# Designing a minibinder against TsaE

The target is the tRNA threonylcarbamoyladenosine biosynthesis protein TsaE from Clostridia, or possibly one domain of it.

Target sequence: MYRHTVDGGNVELLELSVKTRSAEETRELGRLFATVLRARDIVLMTGSLGAGKTCFVGGVAEALRVKGYVSSPTFTLLHVHEPADAGQAQLNHFDVYRLDDADDFIRHGFDEISYHDGITLIEWGDRVRDALHEDPIELAITFGQDDDERILHFVFPDGRETDGDAFRRLLDGVERREQ

Starting binder sequence: MDYIAMMREAVRNADVPEEYRENDLEQVDFIEFLAAEGDYEIQRGQVRELIDLASVEGMTELYELLKAYLAQ

A model of the two together, with the target as the first chain:
């Protein structure tokens, strides 16, 4: 696990790479990541096919205490998960595999849903980047060396460095627990 | 060996909430659809996604069938 910060005039992004060794660890990482999300946040999820994007979303959903089973919304394009508690953020879970491009996303009205009160996670998110008005948090999930190993690379946009640092501190706590 | 049929049977017999069963059957249907379309790279990715879900759900029979399916 590492982080990059660039002082002195380059892009002010916080980048973190995390290795997980099981689906359960990937789900737990989603749970921890949710604690630094804010209402109206958008997370674009990319990376290797089958690397664990939906499993990660399951962890986020659990931490947000939203209703319903999390599975990839490949046929429906969008699952909206209402919060169990009033006043909490809903989760908008997109899978845009079947969309052609950003214009399709906009034609479905999905950009408007993404900017309501709620947290939005978009699987296959590179396909719809041009529909977004603000820089999202980015997550790429790729395979590691072993069959069960995954590498999750997070990029927090300019202005979110404190949240990225908070996330890094949570990860440091998890690493100490796993020995 | 008809892995798709075995996967459906494993999901139908699993001791999980009906919502979980319905969603897992949809994922098996999608895996079958992708294979029929010839989208094997994407199809194998969806198999891996369902392996992860089966693992965290504790659906051991489905997990083992998916692993065997992926390995062939």

All structures here are computed, and every effect on binding is judged from those models rather than measured.

## 1. Position 52

Would one expect the variant with valine in place of the binder's Asp52 to bind less well than the starting sequence? Yes, much weaker binding is predicted. Asp52, in the third helix, rests against the target's Ala23 and Cys55, whereas the variant has no reliable placement. A branched, nonpolar side chain may suit this spot poorly.

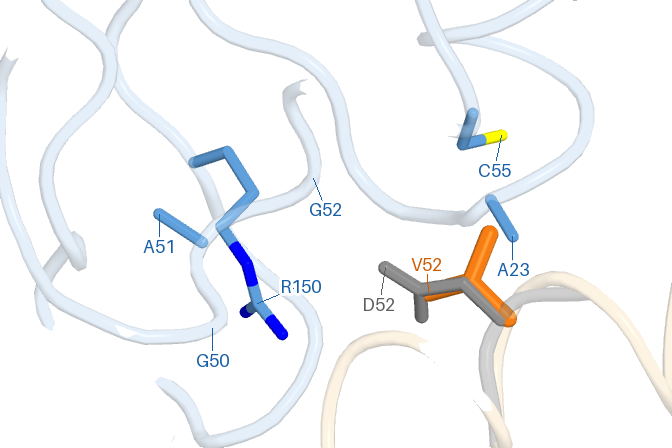
Valine in place of Asp52, laid onto the earlier pose, with the old side chain gray, the new one orange and target residues, including Ala23 and Cys55, blue. Dashes in these pictures mark polar contacts in a single prediction; the text counts only contacts that most of the models share.

## 2. Position 49

What is the expected outcome of glutamine in place of the binder's Glu49? Probably greatly diminished binding. From the third helix, Glu49 touches the target's Gly50 and hydrogen bonds to the backbone of Gly52 and Thr54. Glutamine is similarly shaped but uncharged, and leaves the docking uncertain. Backbone NH groups often cradle anions, so the charge may help in this setting.

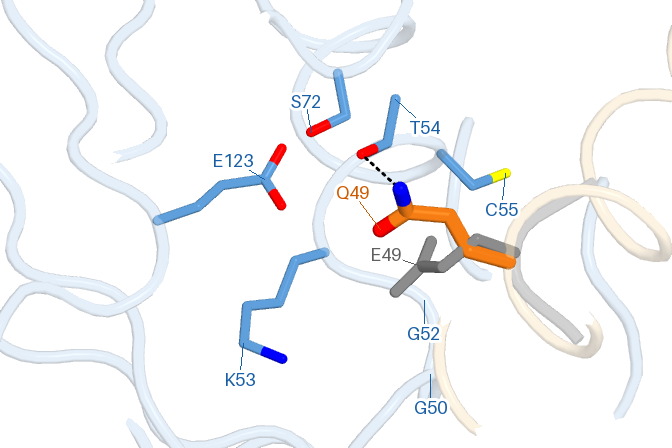
Glutamine in place of Glu49, near target Gly50, Gly52 and Thr54.

## 3. Positions 55 and 60

What is the predicted effect of lysine in place of Ser55 and aspartate in place of Thr60 in the binder? Negative. Ser55, in the third helix, hydrogen bonds to the target's Glu24, while Thr60, in the fourth, has no lasting contact. Although lysine could in principle pair with Glu24, no dependable complex emerges, and either swap could be responsible.

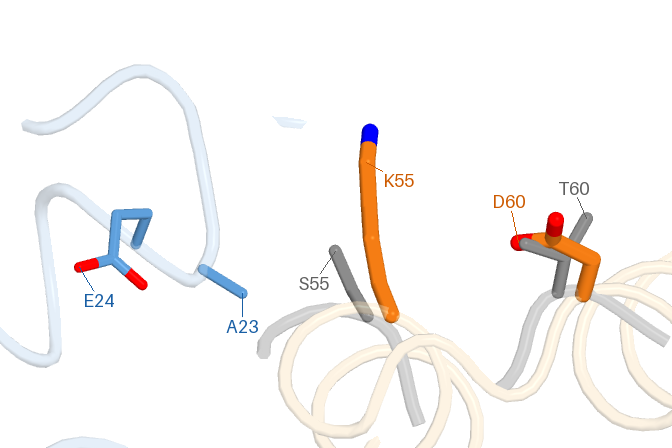
Lysine in place of Ser55 and aspartate in place of Thr60, with target Ala23 and Glu24.

## 4. Positions 23 and 45

Should a binder with isoleucine in place of Asn23 and leucine in place of Gly45 be expected to bind less well? Yes, weaker binding is predicted. Asn23, in the second helix, lies against the target's Tyr69, and Gly45, in the third, grazes its Leu49 and Gly50. The variant cannot be placed with confidence. Leucine may crowd that target loop, though the swaps are not tested apart.

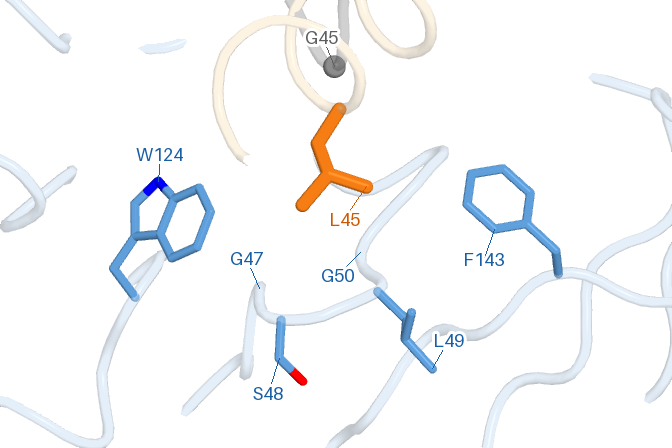
Leucine in place of Gly45, near target Leu49 and Gly50.

## 5. Position 42

What should we expect from leucine in place of the binder's Ile42? Probably improved binding. Either side chain reaches from the third helix to the target's Tyr97, but the binder's Gln46 now gains a hydrogen bond to target Ser72. Moving the side chain's branch away from the backbone may let the helix settle better. This variant becomes the parent sequence for further swaps.

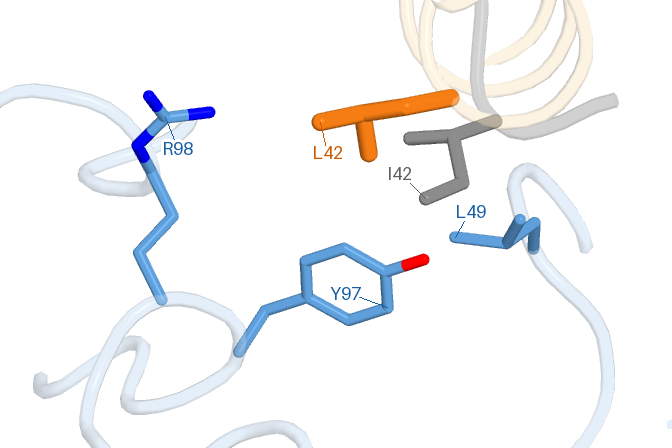
Leucine in place of Ile42, with target Leu49, Tyr97 and Arg98.

## 6. Positions 41 and 45

What is the predicted effect of phenylalanine in place of Glu41 and arginine in place of Gly45, both in the binder's third helix? Strongly negative. Phe41 keeps the contact with target Leu49 and adds Tyr97. Arg45 meets the target's Leu49, hydrogen bonds to Ser72 and forms salt bridges with Asp95 and Glu123.

However, the binder's Gln46 loses its hydrogen bonds to target Ser72 and Thr74, and its Glu49 leaves target Gly50. The new contacts seem to displace more valuable ones.

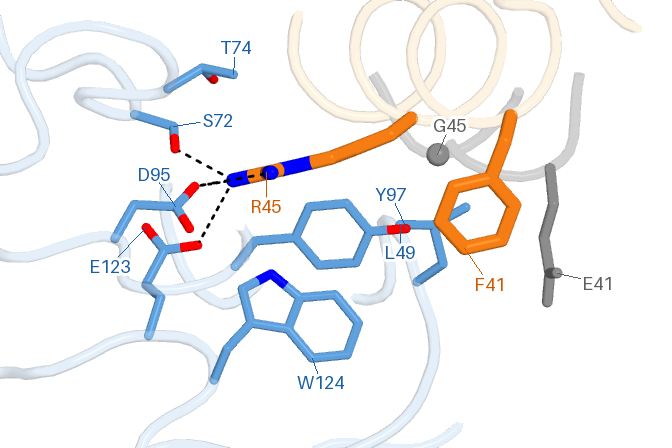
Phenylalanine in place of Glu41 and arginine in place of Gly45, with target Leu49, Asp95, Tyr97 and Glu123.

## 7. Positions 20 and 55

Is weaker binding expected with asparagine in place of the binder's Tyr20 and lysine in place of its Ser55? Yes, that is the prediction. Position 20, in the second helix, still touches target Tyr69. Lys55 lies against target Glu24 without serine's hydrogen bond, and the binder's Gln46 again loses its bonds to target Ser72 and Thr74. These polar losses may explain the decline.

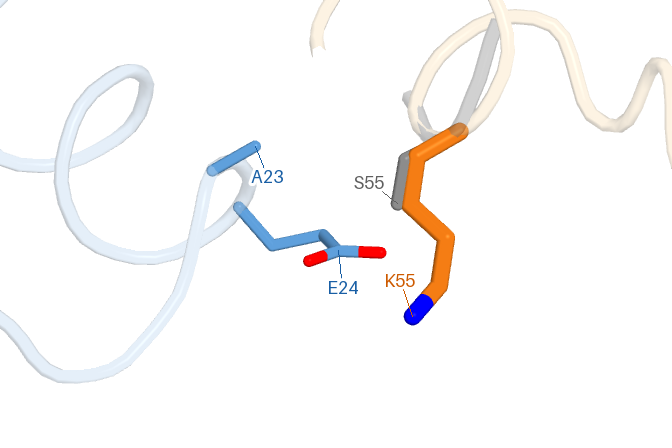
Lysine in place of Ser55, beside target Ala23 and Glu24.

## 8. Positions 49 and 52

What is the expected outcome of threonine in place of Glu49 and leucine in place of Asp52 in the binder? Probably sharply diminished binding. In the parent sequence, Glu49 hydrogen bonds to target Thr54, and Asp52 sits against target Ala23 and Cys55. With both acids gone, no convincing arrangement is found, echoing the single swaps at these positions.

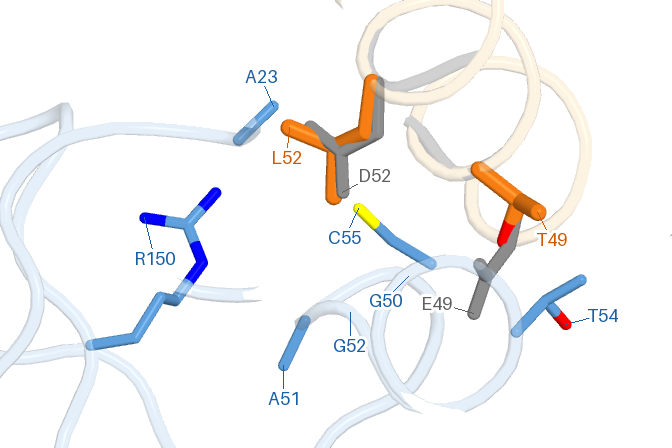
Threonine in place of Glu49 and leucine in place of Asp52, with target Ala23, Gly50, Thr54 and Cys55.

## 9. Position 55

What is the predicted effect of lysine in place of the binder's Ser55, on its own? Strongly negative. The serine that bonds to target Glu24 is gone, and the binder finds no trustworthy position. A small hydroxyl group apparently fits better than a long side chain of complementary charge. The contacts do not explain why the paired swaps containing Lys55 cost less.

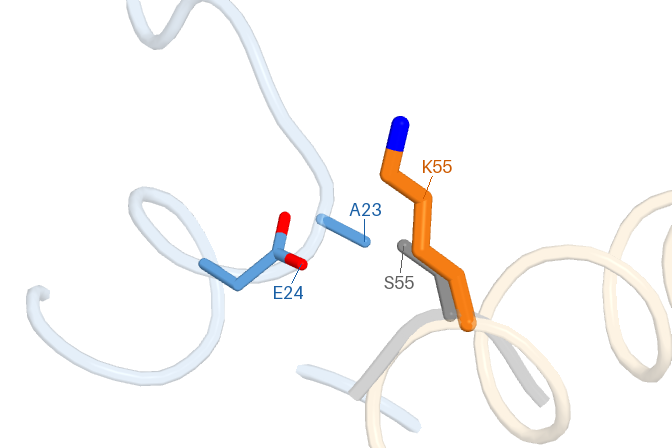
Lysine in place of Ser55, with target Ala23 and Glu24.

## 10. Positions 24 and 46

Would one expect the variant with asparagine in place of Asp24 and glutamate in place of Gln46 to bind less well than the parent sequence? No, better binding is predicted. Asn24, in the binder's second helix, keeps the hydrogen bond to target Tyr69. Glu46, in the third, keeps those to target Ser72 and Thr74, despite the like charge of target Asp95 nearby.

The binder's Glu49 also regains a backbone hydrogen bond to target Gly52 and nestles against it. That seating may explain the gain, though neither swap can be credited alone. Both carry forward.

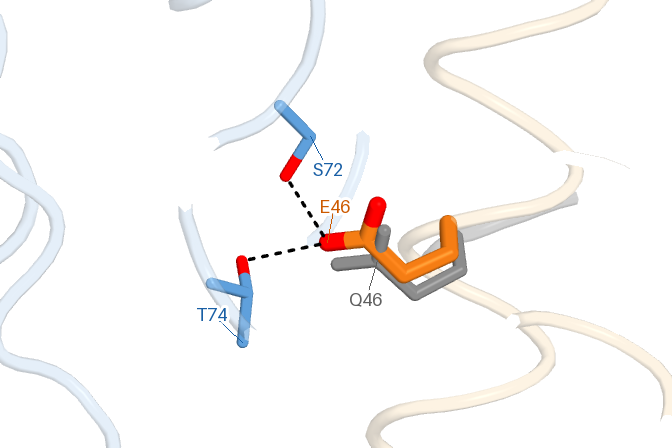
Glutamate in place of Gln46, with target Ser72 and Thr74.

## 11. Positions 23 and 57

What should we expect from valine in place of the binder's Asn23 and tyrosine in place of its Glu57? Probably improved binding. Position 23 shifts from target Tyr69 to Ser71. In the third helix, Glu57 only brushes target Arg27, whereas Tyr57 hydrogen bonds to it and lies against both it and Tyr69.

The binder's Pro17 also reaches Tyr69, while its Glu19 and Asn24 lose their hydrogen bonds to that residue. The added packing may outweigh those losses, and both swaps join the parent sequence.

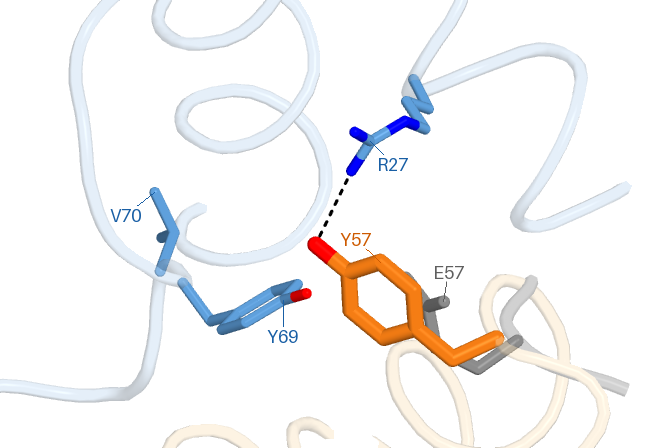
Tyrosine in place of Glu57, with target Arg27, Tyr69 and Val70.

## 12. Positions 19 and 49

What is the predicted effect of alanine in place of Glu19 and asparagine in place of Glu49 in the binder? Neutral. Ala19, in the second helix, still touches target Tyr69. Asn49 only skims the target's Gly50, Thr54 and Ser72, without glutamate's backbone bonds, and binder Leu53 loses contact with Thr54. The contacts do not explain this tolerance, and the parent sequence stays.

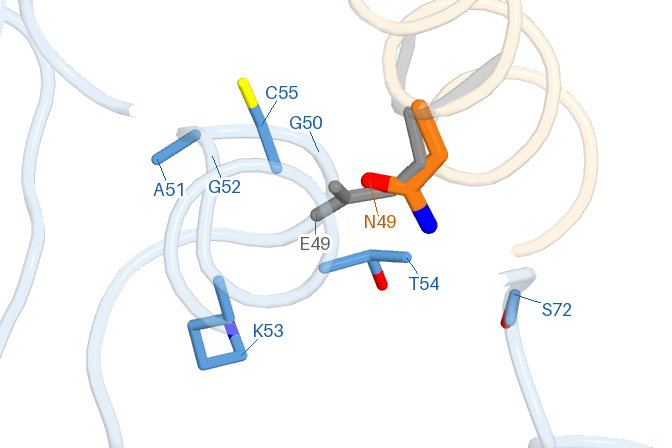
Asparagine in place of Glu49, near target Gly50, Thr54 and Ser72.

## 13. Positions 20 and 30

Is weaker binding expected with histidine in place of Tyr20 and arginine in place of Phe30, both in the binder's second helix? No, comparable binding is predicted. His20 still meets target Tyr69, and Arg30 keeps target Phe75 but gives up Thr74. The binder's Val23 and Asn24 regain Tyr69, perhaps offsetting contacts lost by its Pro17, Gln27 and Leu42. Neither swap is kept.

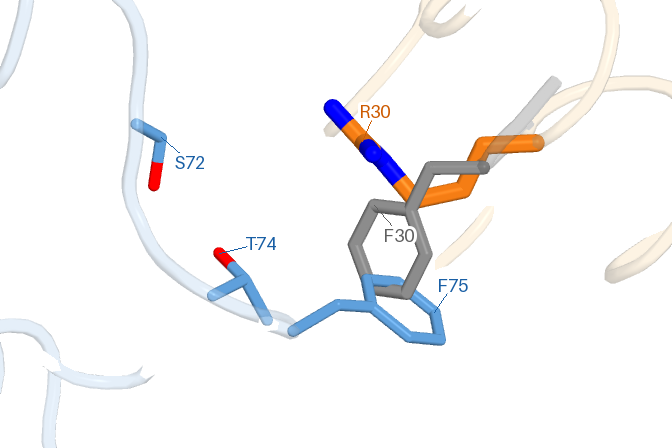
Arginine in place of Phe30, with target Ser72, Thr74 and Phe75.

## 14. Position 49

What is the expected outcome of arginine in place of the binder's Glu49? Probably greatly diminished binding. Arg49 forms salt bridges with the target's Asp95 and Glu123 and hydrogen bonds to its Thr54, Ser72 and Thr74. Yet it abandons target Gly50 and Gly52, and binder Asp52 loses target Cys55. Reaching for those acids may unseat the helix from the glycine-rich loop.

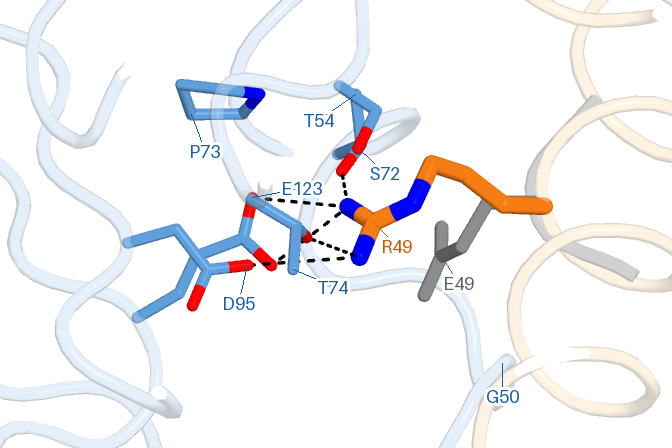
Arginine in place of Glu49, with target Thr54, Ser72, Asp95 and Glu123.

## 15. Positions 12 and 57

What is the computed effect of lysine in place of the binder's Arg12 and glutamate in place of its Tyr57? Neutral. Position 12, in the first helix, has no persistent contact either way. Glu57 trades tyrosine's hydrogen bond to target Arg27 for a salt bridge and still touches target Tyr69, suggesting that either chemistry serves. The parent sequence is retained.

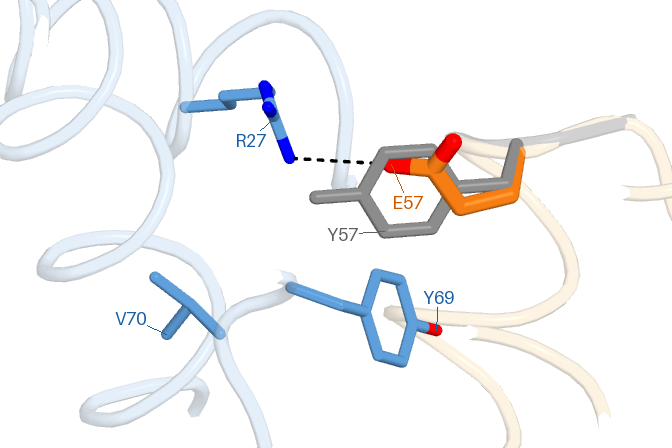
Glutamate in place of Tyr57, with target Arg27 and Tyr69.

## 16. Positions 42 and 46

Would one expect a binder with alanine in place of Leu42 and valine in place of Glu46 to bind less well? Yes, far weaker binding is predicted. Ala42 keeps target Tyr97 but loses Thr74, and the Val46 side chain cannot hydrogen bond to target Ser72 or Thr74. Binder Glu49 also loses its backbone bond to target Thr54. Reduced packing and lost bonds may both contribute.

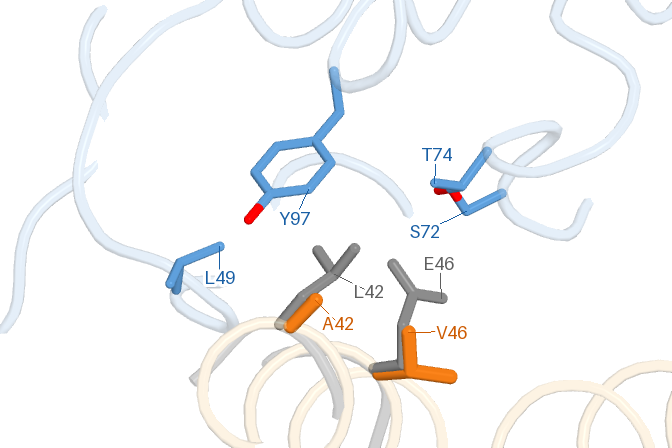
Alanine in place of Leu42 and valine in place of Glu46, with target Ser72, Thr74 and Tyr97.

## 17. Positions 49 and 55

What should we expect from leucine in place of both Glu49 and Ser55 in the binder? Probably severely diminished binding. Leucine's side chain can replace neither glutamate's hydrogen bonds to the target backbone nor serine's to target Glu24, and the modelled complex is unreliable. Losing those polar groups is a plausible cause, though each swap's share is unknown.

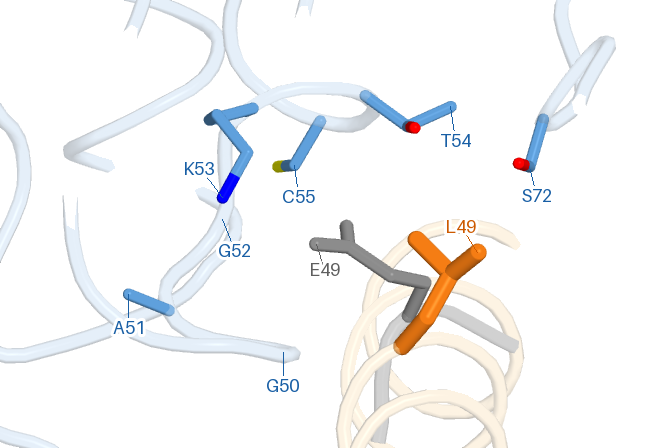
Leucine in place of Glu49, near target Gly50, Gly52 and Thr54.

## 18. Positions 30 and 56

What is the predicted effect of arginine in place of the binder's Phe30 and glutamate in place of its Val56? Strongly negative. Phe30 covers target Thr74 and Phe75, and Val56, in the third helix, fits against target Ala23, Glu24 and Arg27. The variant has no clear docking position. Since Arg30 is tolerated alongside His20, suspicion falls on Glu56, which might repel target Glu24, but it is never tested alone.

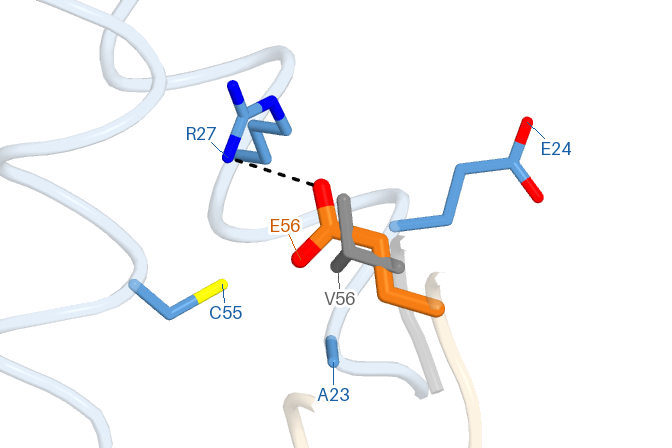
Glutamate in place of Val56, with target Ala23, Glu24 and Arg27.

## What this target wants from a binder

The best design is variant 11, predicted to bind far better than the start through a confidently modelled interface. Its new residues are Val23, Asn24, Leu42, Glu46 and Tyr57.

Final binder sequence: MDYIAMMREAVRNADVPEEYREVNLEQVDFIEFLAAEGDYELQRGEVRELIDLASVYGMTELYELLKAYLAQ

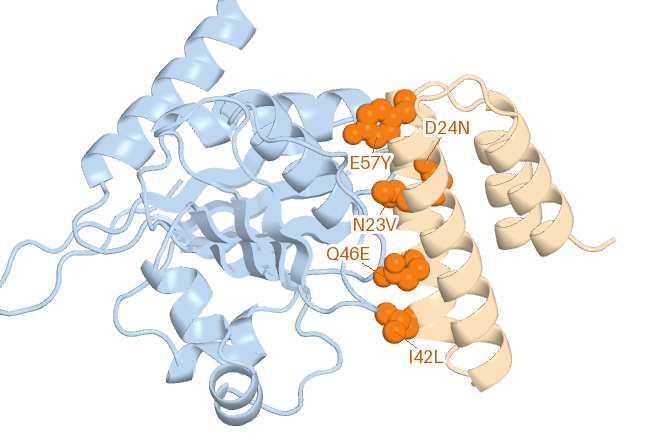
The whole final complex, with the target pale blue, the binder pale orange and side chains that differ from the start as orange spheres.

The predictions favor an interface carried mainly by the binder's third helix. It offers leucine at 42 to target Thr74 and Tyr97, and a hydrogen-bonding side chain such as glutamate at 46 to target Ser72 and Thr74. Glutamate at 49 suits the backbone around the target's glycine-rich loop, although asparagine is tolerated alongside Ala19. Further along, the models prefer aspartate at 52 against target Ala23 and Cys55, a small serine at 55 for target Glu24, and a compact valine at 56.

Elsewhere the predictions allow more freedom. Binder position 57 can meet target Arg27 with tyrosine or glutamate, and the second helix, which covers target Tyr69, Ser71 and Phe75, accepts several swaps.

The models disfavor nonpolar replacements for the binder's polar residues at 46, 49, 52 and 55, as well as glutamine or arginine at 49 and lysine at 55. Bulk at 45 and an acid at 56 also look risky, though these and several of the nonpolar swaps are seen only in pairs. Finally, salt bridges to the target's Asp95 and Glu123 appear a poor trade: both variants that form them lose existing contacts and are predicted to bind far more weakly.